# Fitting a minibinder to a Deinococcus DUF1768 protein

How do you cover an oily patch that has charged neighbours? On this DUF1768 domain-containing protein from Deinococcus, the site mixes aromatic rings and prolines with arginines. Nonpolar surfaces gain from shedding water, while charges need either water or a polar partner, and a binder has to accommodate both.

Target sequence: MIIDRFRGEAFFLSNFYPHPVRLGGALYPSAEAAFQAAKTLDPVQRERIRACPTPAAARAAGRRVTLRPGWDALRLDVMRGIIRQKFRDPRLARALLATGDAHLEEGNAHGDRFWGTVGGQGENWLGRMLMETRAELQAHVPERA

Starting minibinder, 80 residues: MKKKKMKKLAKKIYKKYKKILKKLKNPENYYAGLHFMEFEGKLYAALFVFEKDDSEPKYEIALSDKDEEPKVYENDEDDQ

Predicted starting complex, target first:
């Protein structure tokens, strides 16, 4: 089974899903906002992103930040940490576990082959981190039988 | 109480969404889902609008209970 679109019942897998995420002692209204804020060390730019009313606004603001040193080497670990925190929420953890062993893939039409896939092609780092987190949750949940 | 606020936010958002759909070339190709979140004392509503074949929204239409008018954000395909 494959879940290749993070929308509808699968929208909770998306970084755009409205759910508070903590970064550096502050709460962000989505994983997307937290990720965009993590791109900079400037507290003013971080607060501007945190105050954005939507994940799309946070992404737009994130394109204009002063990038922290070494961002390219950090971005995978940053995203992984954000995803793990998001899915500590019991309701979201249960929903992620309910995907069983389905392949998770962020299919998109906007050319993102790093975090997701286009036409089934790409690195799919978001999907890979979601499946990693699911496996970690499965390892800590007693089996039904 | 909270359900009445959610209905008011939803009505304003869907009114704006209908205006956007009238401007789109193929409005039948769009899928939308409305979500709510309480965050720091505000009730937020956001309608995420997708093209059928995408996991990332093309548009977001958002409104908090502290604002009068929904705002529309378009996710540009050329942005990285």
């Amino acid at each position: 089974m494959i879940i290749d679109r993070f929308r509808g019942e699968a929208f909770f897998l998306s970084n755009f899903y409205p759910h508070p995420v903590r970064l550096g002692g502050a709460l962000y209204p989505s994983a997307e906002a937290a990720f965009q804020a993590a791109k900079t060390l400037d507290p003013v730019q971080r607060e501007r992103i945190r105050a954005c009313p939507t994940p799309a606004a946070a992404r737009a603001a994130g394109r204009r930040v002063t990038l922290r040193p070494g961002w390219d080497a950090l971005r995978l670990d940053v995203m992984r940490g954000i995803i793990r925190q998001k899915f500590r929420d019991p309701r979201l953890a249960r929903a992620l576990l309910a995907t069983g062993d389905a392949h998770l893939e962020e299919g998109n039409a906007h050319g993102d082959r790093f975090w997701g896939t286009v036409g089934g092609q790409g690195e799919n780092w978001l999907g890979r981190m979601l499946m990693e987190t699911r496996a970690e949750l499965q390892a800590h949940v007693p089996e039904r039988a | 109480m909270k359900k009445k606020k959610m209905k008011k936010l939803a009505k304003k958002i869907y009114k704006k969404y209908k205006k956007i759909l009238k401007k789109l070339k193929n409005p039948e190709n769009y899928y939308a889902g409305l979500h709510f979140m309480e965050f720091e004392g505000k009730l937020y509503a956001a309608l995420f609008v997708f093209e059928k074949d995408d996991s990332e929204p093309k548009y977001e239409i958002a409104l908090s209970d502290k604002d009068e008018e929904p705002k529309v954000y378009e996710n540009d395909e050329d942005d990285q």

The binder meets the site with its strands and adjoining loops. Each mutant is made from the best design so far, the baseline, and compared with it. All structures and binding outcomes here are computer predictions from a model of the interface, not measurements.

## 1. F39M

F39M, in the binder's first strand, is predicted to boost binding. Phenylalanine lies against target P20, L27, Y28 and P29, and methionine keeps all but Y28. The contacts show no obvious gain, though a flexible nonpolar chain may fit this patch more comfortably than a rigid ring. This mutant becomes the baseline.

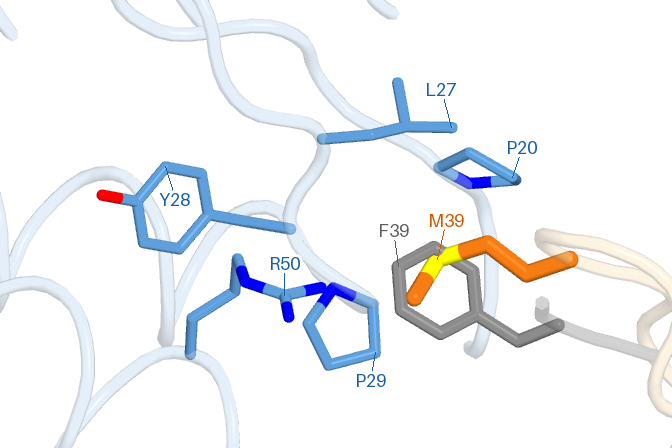
F39M, with the old side chain in gray, the new one in orange, and target P20, L27, Y28, P29 and R50 in blue. These views use one predicted model apiece and draw its polar contacts as dashes; the text goes by what most predictions agree on, which may be fewer bonds.

## 2. D79P

The loop swap D79P is predicted to be harmless but no improvement, so it is not kept. Aspartate forms a salt bridge with target R59 and a backbone hydrogen bond to R63, whereas proline only grazes R63. These links near the binder's tail may be worth little, perhaps because water competes for them.

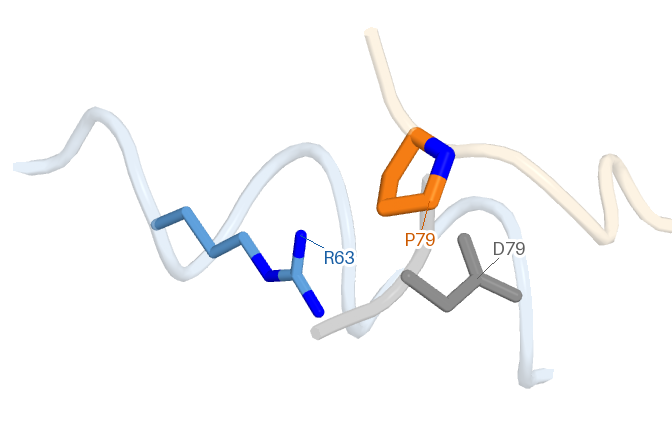
D79P near target R63, with the old binder laid onto the new pose.

## 3. H35F

H35F, in the first strand, is expected to enhance affinity. Both rings touch target F11, Y17 and P18, but phenylalanine lacks histidine's polar nitrogens and probably suits this hydrophobic surface better. Elsewhere, binder M39 reaches target Y28, and binder E60 gains contacts with target F16 and A56. The swap is carried forward.

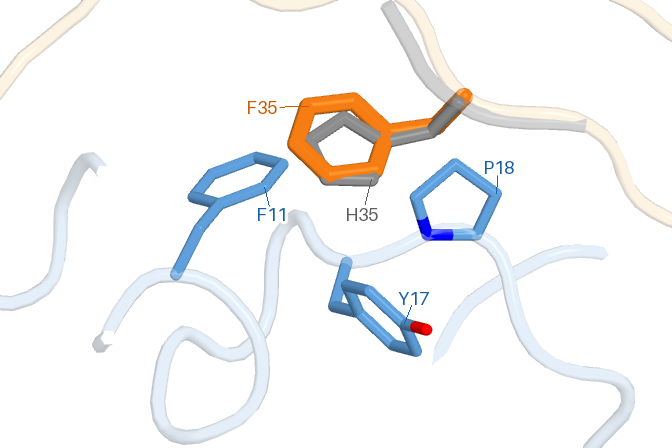
H35F beside target F11, Y17 and P18.

## 4. E40D

Shortening a loop side chain with E40D ranks worse. Both acids form a salt bridge with target R50, but only glutamate also leans on target L27. Its extra methylene may supply useful reach and nonpolar contact, and the baseline keeps it.

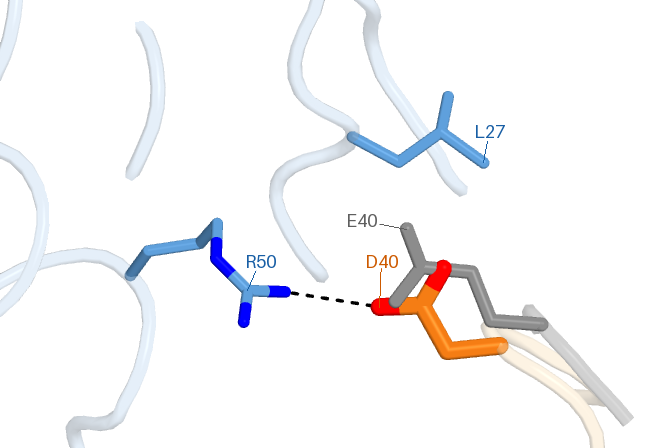
E40D with target L27 and R50.

## 5. M37Q

M37Q, in the first strand, is predicted to be very damaging and is dropped. Methionine nestles among target P18, H19, P20 and P29. Glutamine gains a hydrogen bond to the P29 backbone but loses H19 and P20. That bond probably cannot repay the cost of putting an amide among prolines.

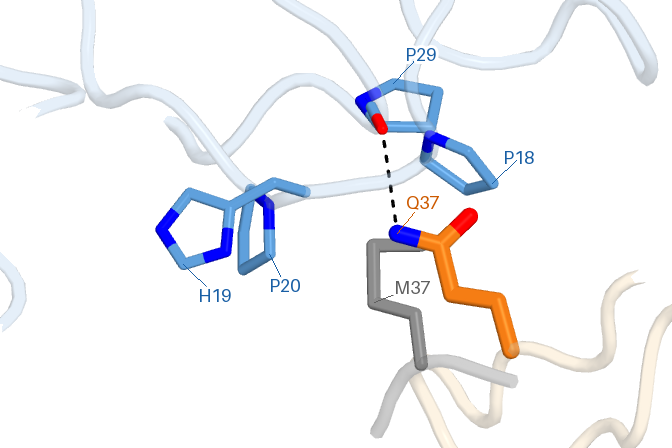
M37Q among target P18, H19, P20 and P29.

## 6. F35P

F35P is predicted to diminish binding sharply, so phenylalanine stays. Proline still meets target F11, Y17 and P18, but it offers less surface and has no backbone NH for strand pairing. It may distort the sheet, which would fit binder E60 losing its hold on target F16 and A56.

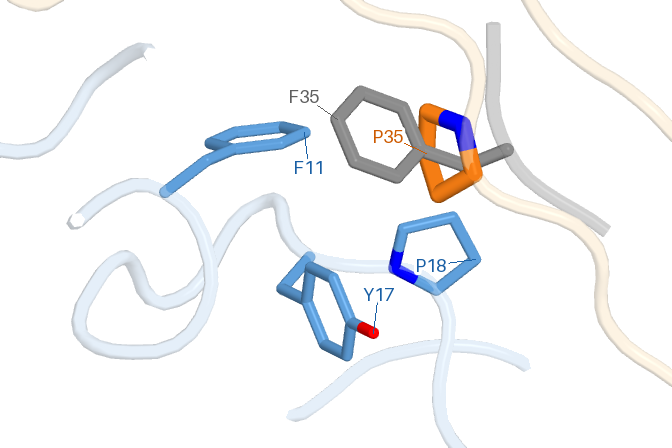
F35P against target F11, Y17 and P18.

## 7. N75H

The loop swap N75H is expected to reduce affinity and is set aside. Asparagine only skims target A56 and R59, while histidine settles against F16 and A56. Binder E60 meanwhile loses its packing against target A56, so the ring may be displacing a useful interaction.

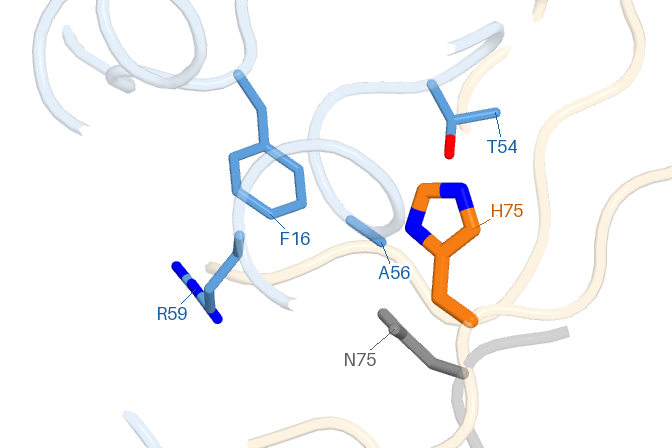
N75H near target F16, T54, A56 and R59.

## 8. S55D and A62I

Together, S55D in a loop and A62I in the third strand are predicted to be advantageous. Serine hydrogen-bonds to the backbone of target G107. Aspartate instead touches target N108 and hydrogen-bonds to H110 and the A109 backbone, while nearby binder D53 gains a salt bridge and a backbone hydrogen bond with target R7.

Binder position 62 hardly reaches target P53 and T54 with either side chain. The loop therefore shows the larger change, but neither swap is isolated. Both enter the baseline.

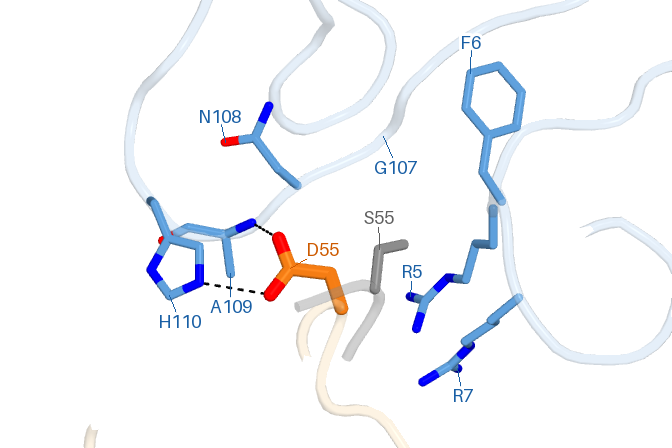
S55D with target R5, F6, R7 and the loop from G107 to H110.

## 9. E40D and F48Y

Pairing E40D with the second-strand swap F48Y ranks far worse, and neither is kept. The salt bridge to target R50 survives, and tyrosine touches target F11 and P18 as phenylalanine does. Binder M39 loses target P20, and binder E60 loses target P55. E40D is unfavorable alone on an earlier baseline, so the new hydroxyl cannot simply take the blame.

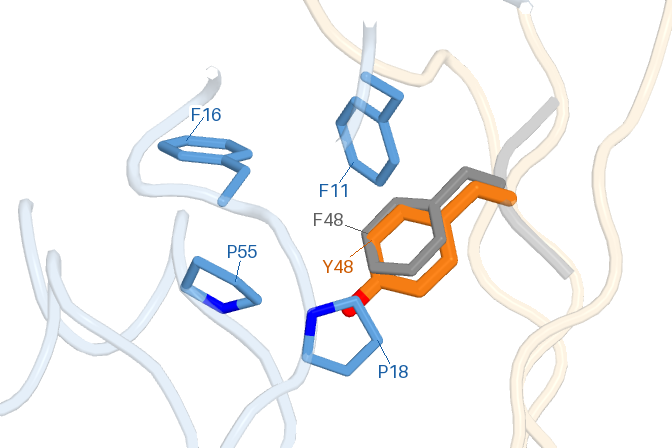
F48Y with target F11, F16, P18 and P55.

## 10. F35R

F35R is predicted to be harmful. Arginine retains contact with target F11, Y17 and P18 and adds a hydrogen bond to the G8 backbone, but a charged group is probably a poorer cover for these rings. Binder D53 also loses its bonds to target R7, and binder D55 its bond to target H110. The baseline stands.

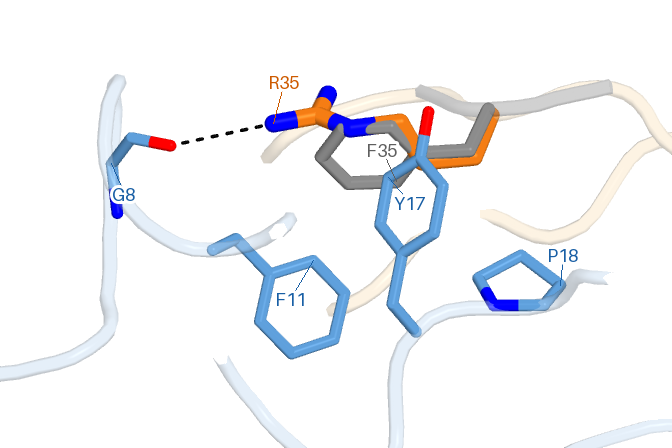
F35R beside target G8, F11, Y17 and P18.

## 11. F36H, F48Y and D55N

Combining F36H, F48Y and D55N is expected to reduce affinity greatly. Binder position 36, in the first strand, stays at the fringe of target P18, and position 48 keeps its partners. Neutral N55 trades target N108, A109 and H110 for R5 and the G107 backbone, while binder D53 lets go of target R7. Losing the loop's charge may matter, but the effects cannot be separated. None of the swaps is retained.

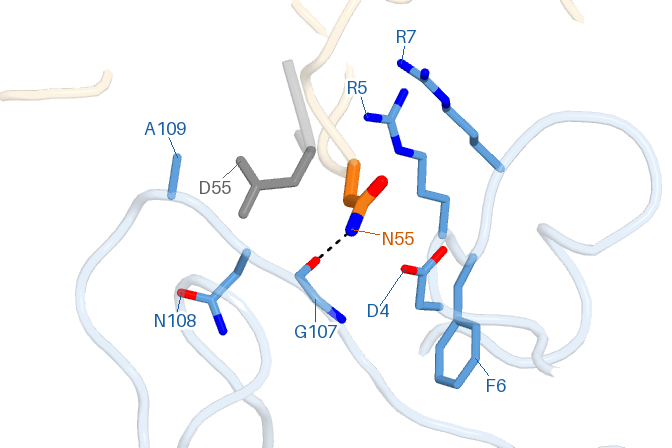
D55N with the target stretches D4 to R7 and G107 to A109.

## 12. Y73M

Y73M, in the fourth strand, ranks worse, and tyrosine stays. Both side chains rest on target P53 and T54, and other binder residues even gain contacts, so the contacts do not explain the result. A broad, rigid ring may simply cover this spot better.

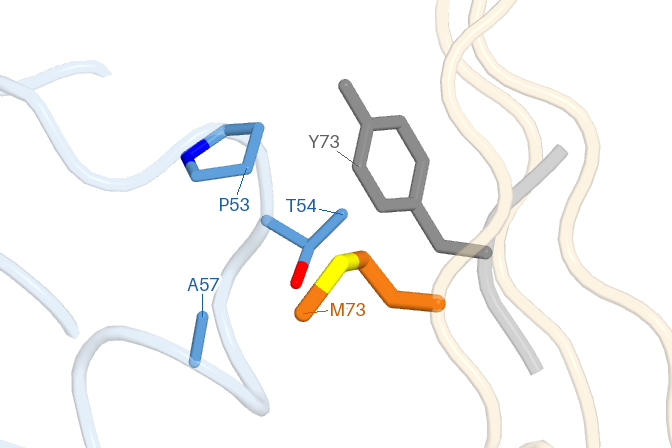
Y73M near target P53, T54 and A57.

## 13. G33M, E60I and D78L

The combination of G33M, E60I and D78L is predicted to be helpful. In the first strand, methionine reaches target F11 where glycine has no lasting contact. In the third, isoleucine keeps glutamate's contact with target T54 but gives up P55. Binder loop position 78 stays off the interface.

Elsewhere, binder D55 gains a salt bridge with target R5, and binder E56 meets target F16. Extra nonpolar coverage is a plausible explanation, though no single swap can claim the credit. All three join the baseline.

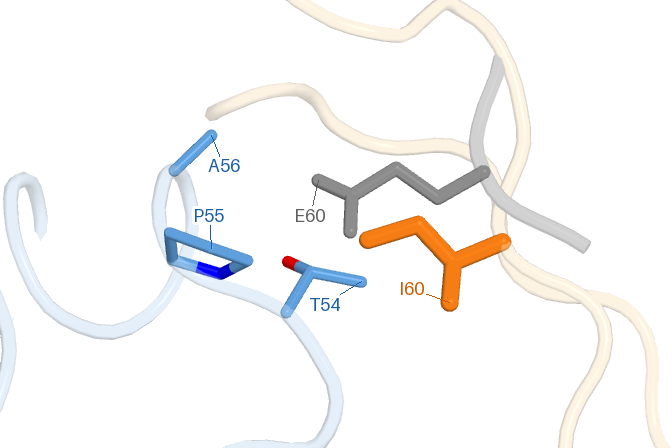
E60I beside target T54, P55 and A56.

## 14. M33Q and M39S

M33Q with M39S is predicted to diminish binding. Glutamine leaves target F11 for a hydrogen bond to the G8 backbone, and serine abandons target L27, Y28 and P29. Binder D53 also loses bonds to target R5 and R7. Either loss of hydrophobic contact could contribute, and both methionines stay.

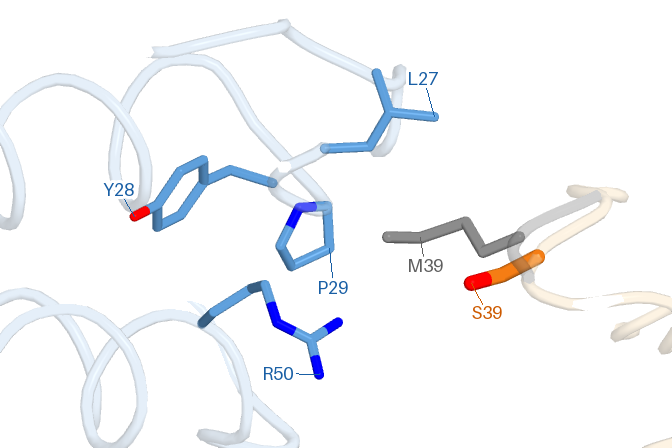
M39S with target L27, Y28, P29 and R50.

## 15. M1D

M1D is predicted to be tolerated, ranking about level with the baseline. Neither residue makes lasting contact with the target from the binder's N-terminus, which probably explains the indifference. The baseline is unchanged.

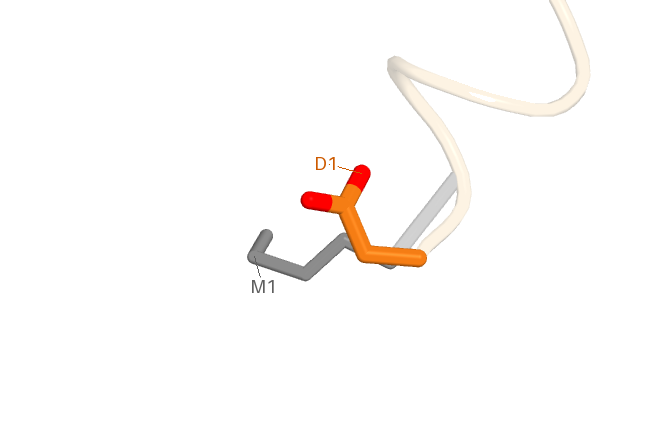
M1D, with no target residue close enough to draw.

## 16. M6E and F48Y

M6E, in the first helix, together with F48Y is predicted to be neutral and is not adopted. Binder position 6 has no steady target partner either way, and position 48 still meets target F11 and P18. Tyrosine can apparently be accommodated in this setting, so the large drops in mutants 9 and 11 may reflect the accompanying swaps or the earlier baseline.

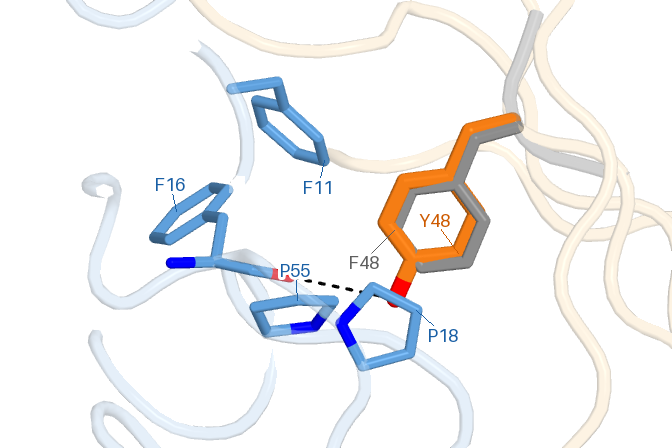
F48Y near target F11, F16, P18 and P55.

## 17. F35H and Y73F

F35H plus Y73F is predicted to be very harmful and is discarded. Histidine keeps target F11, Y17 and P18, and the new phenylalanine keeps target P53 and T54. However, binder M33 slips from target F11 to G8, and binder D53 loses bonds to target R5 and R7. Mutant 3 suggests that histidine bears some of the cost, but the role of the missing tyrosine hydroxyl is unresolved.

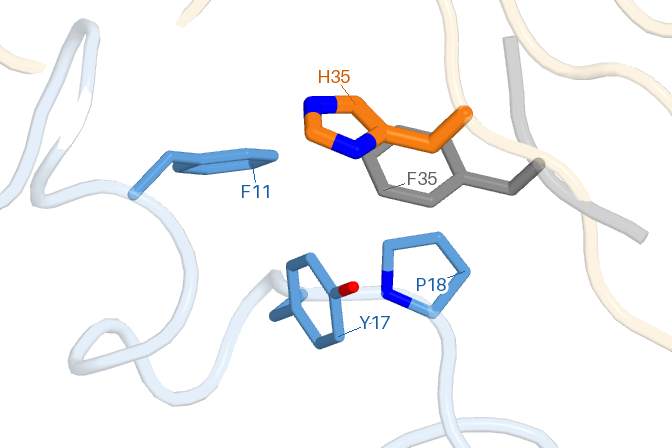
F35H against target F11, Y17 and P18.

## What this target wants

The best design is mutant 13, carrying G33M, H35F, F39M, S55D, E60I, A62I and D78L. It ranks far better than the start, and its interface is predicted with confidence.

Final sequence: MKKKKMKKLAKKIYKKYKKILKKLKNPENYYAMLFFMEMEGKLYAALFVFEKDDDEPKYIIILSDKDEEPKVYENDELDQ

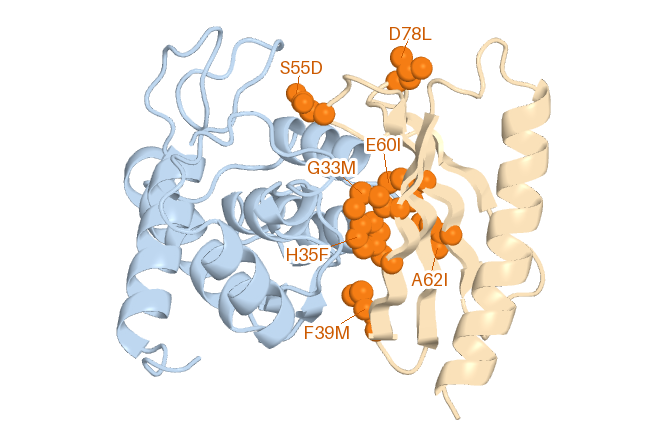
The final complex, with the target in pale blue, the binder in pale orange, and side chains that differ from the start as orange spheres.

The predictions favor a nonpolar face along the binder's first strand. At position 35, phenylalanine outranks histidine, arginine and proline over target F11, Y17 and P18. Methionines at 37 and 39 suit the target surface from P18 to P20 and L27 to P29. Binder M33, F48 and F50 complete the cover over target F11, while binder I60, I62 and Y73 lie across target P53 and T54, with tyrosine preferred to methionine at 73.

Around this core, the favored design sets acids against arginines. Binder E40 pairs with target R50 and outranks the shorter aspartate. Binder D53, D55 and E56 meet target R7, R5 and R59 respectively, and binder E77 bridges target R59 and R63, though the individual worth of these pairs is not established.

The predictions argue against polar replacements on the nonpolar face, even those that add a hydrogen bond, and against proline at binder position 35 or histidine at 75. They favor covering the target's rings and prolines with hydrophobic side chains and meeting its arginines from the surrounding loops.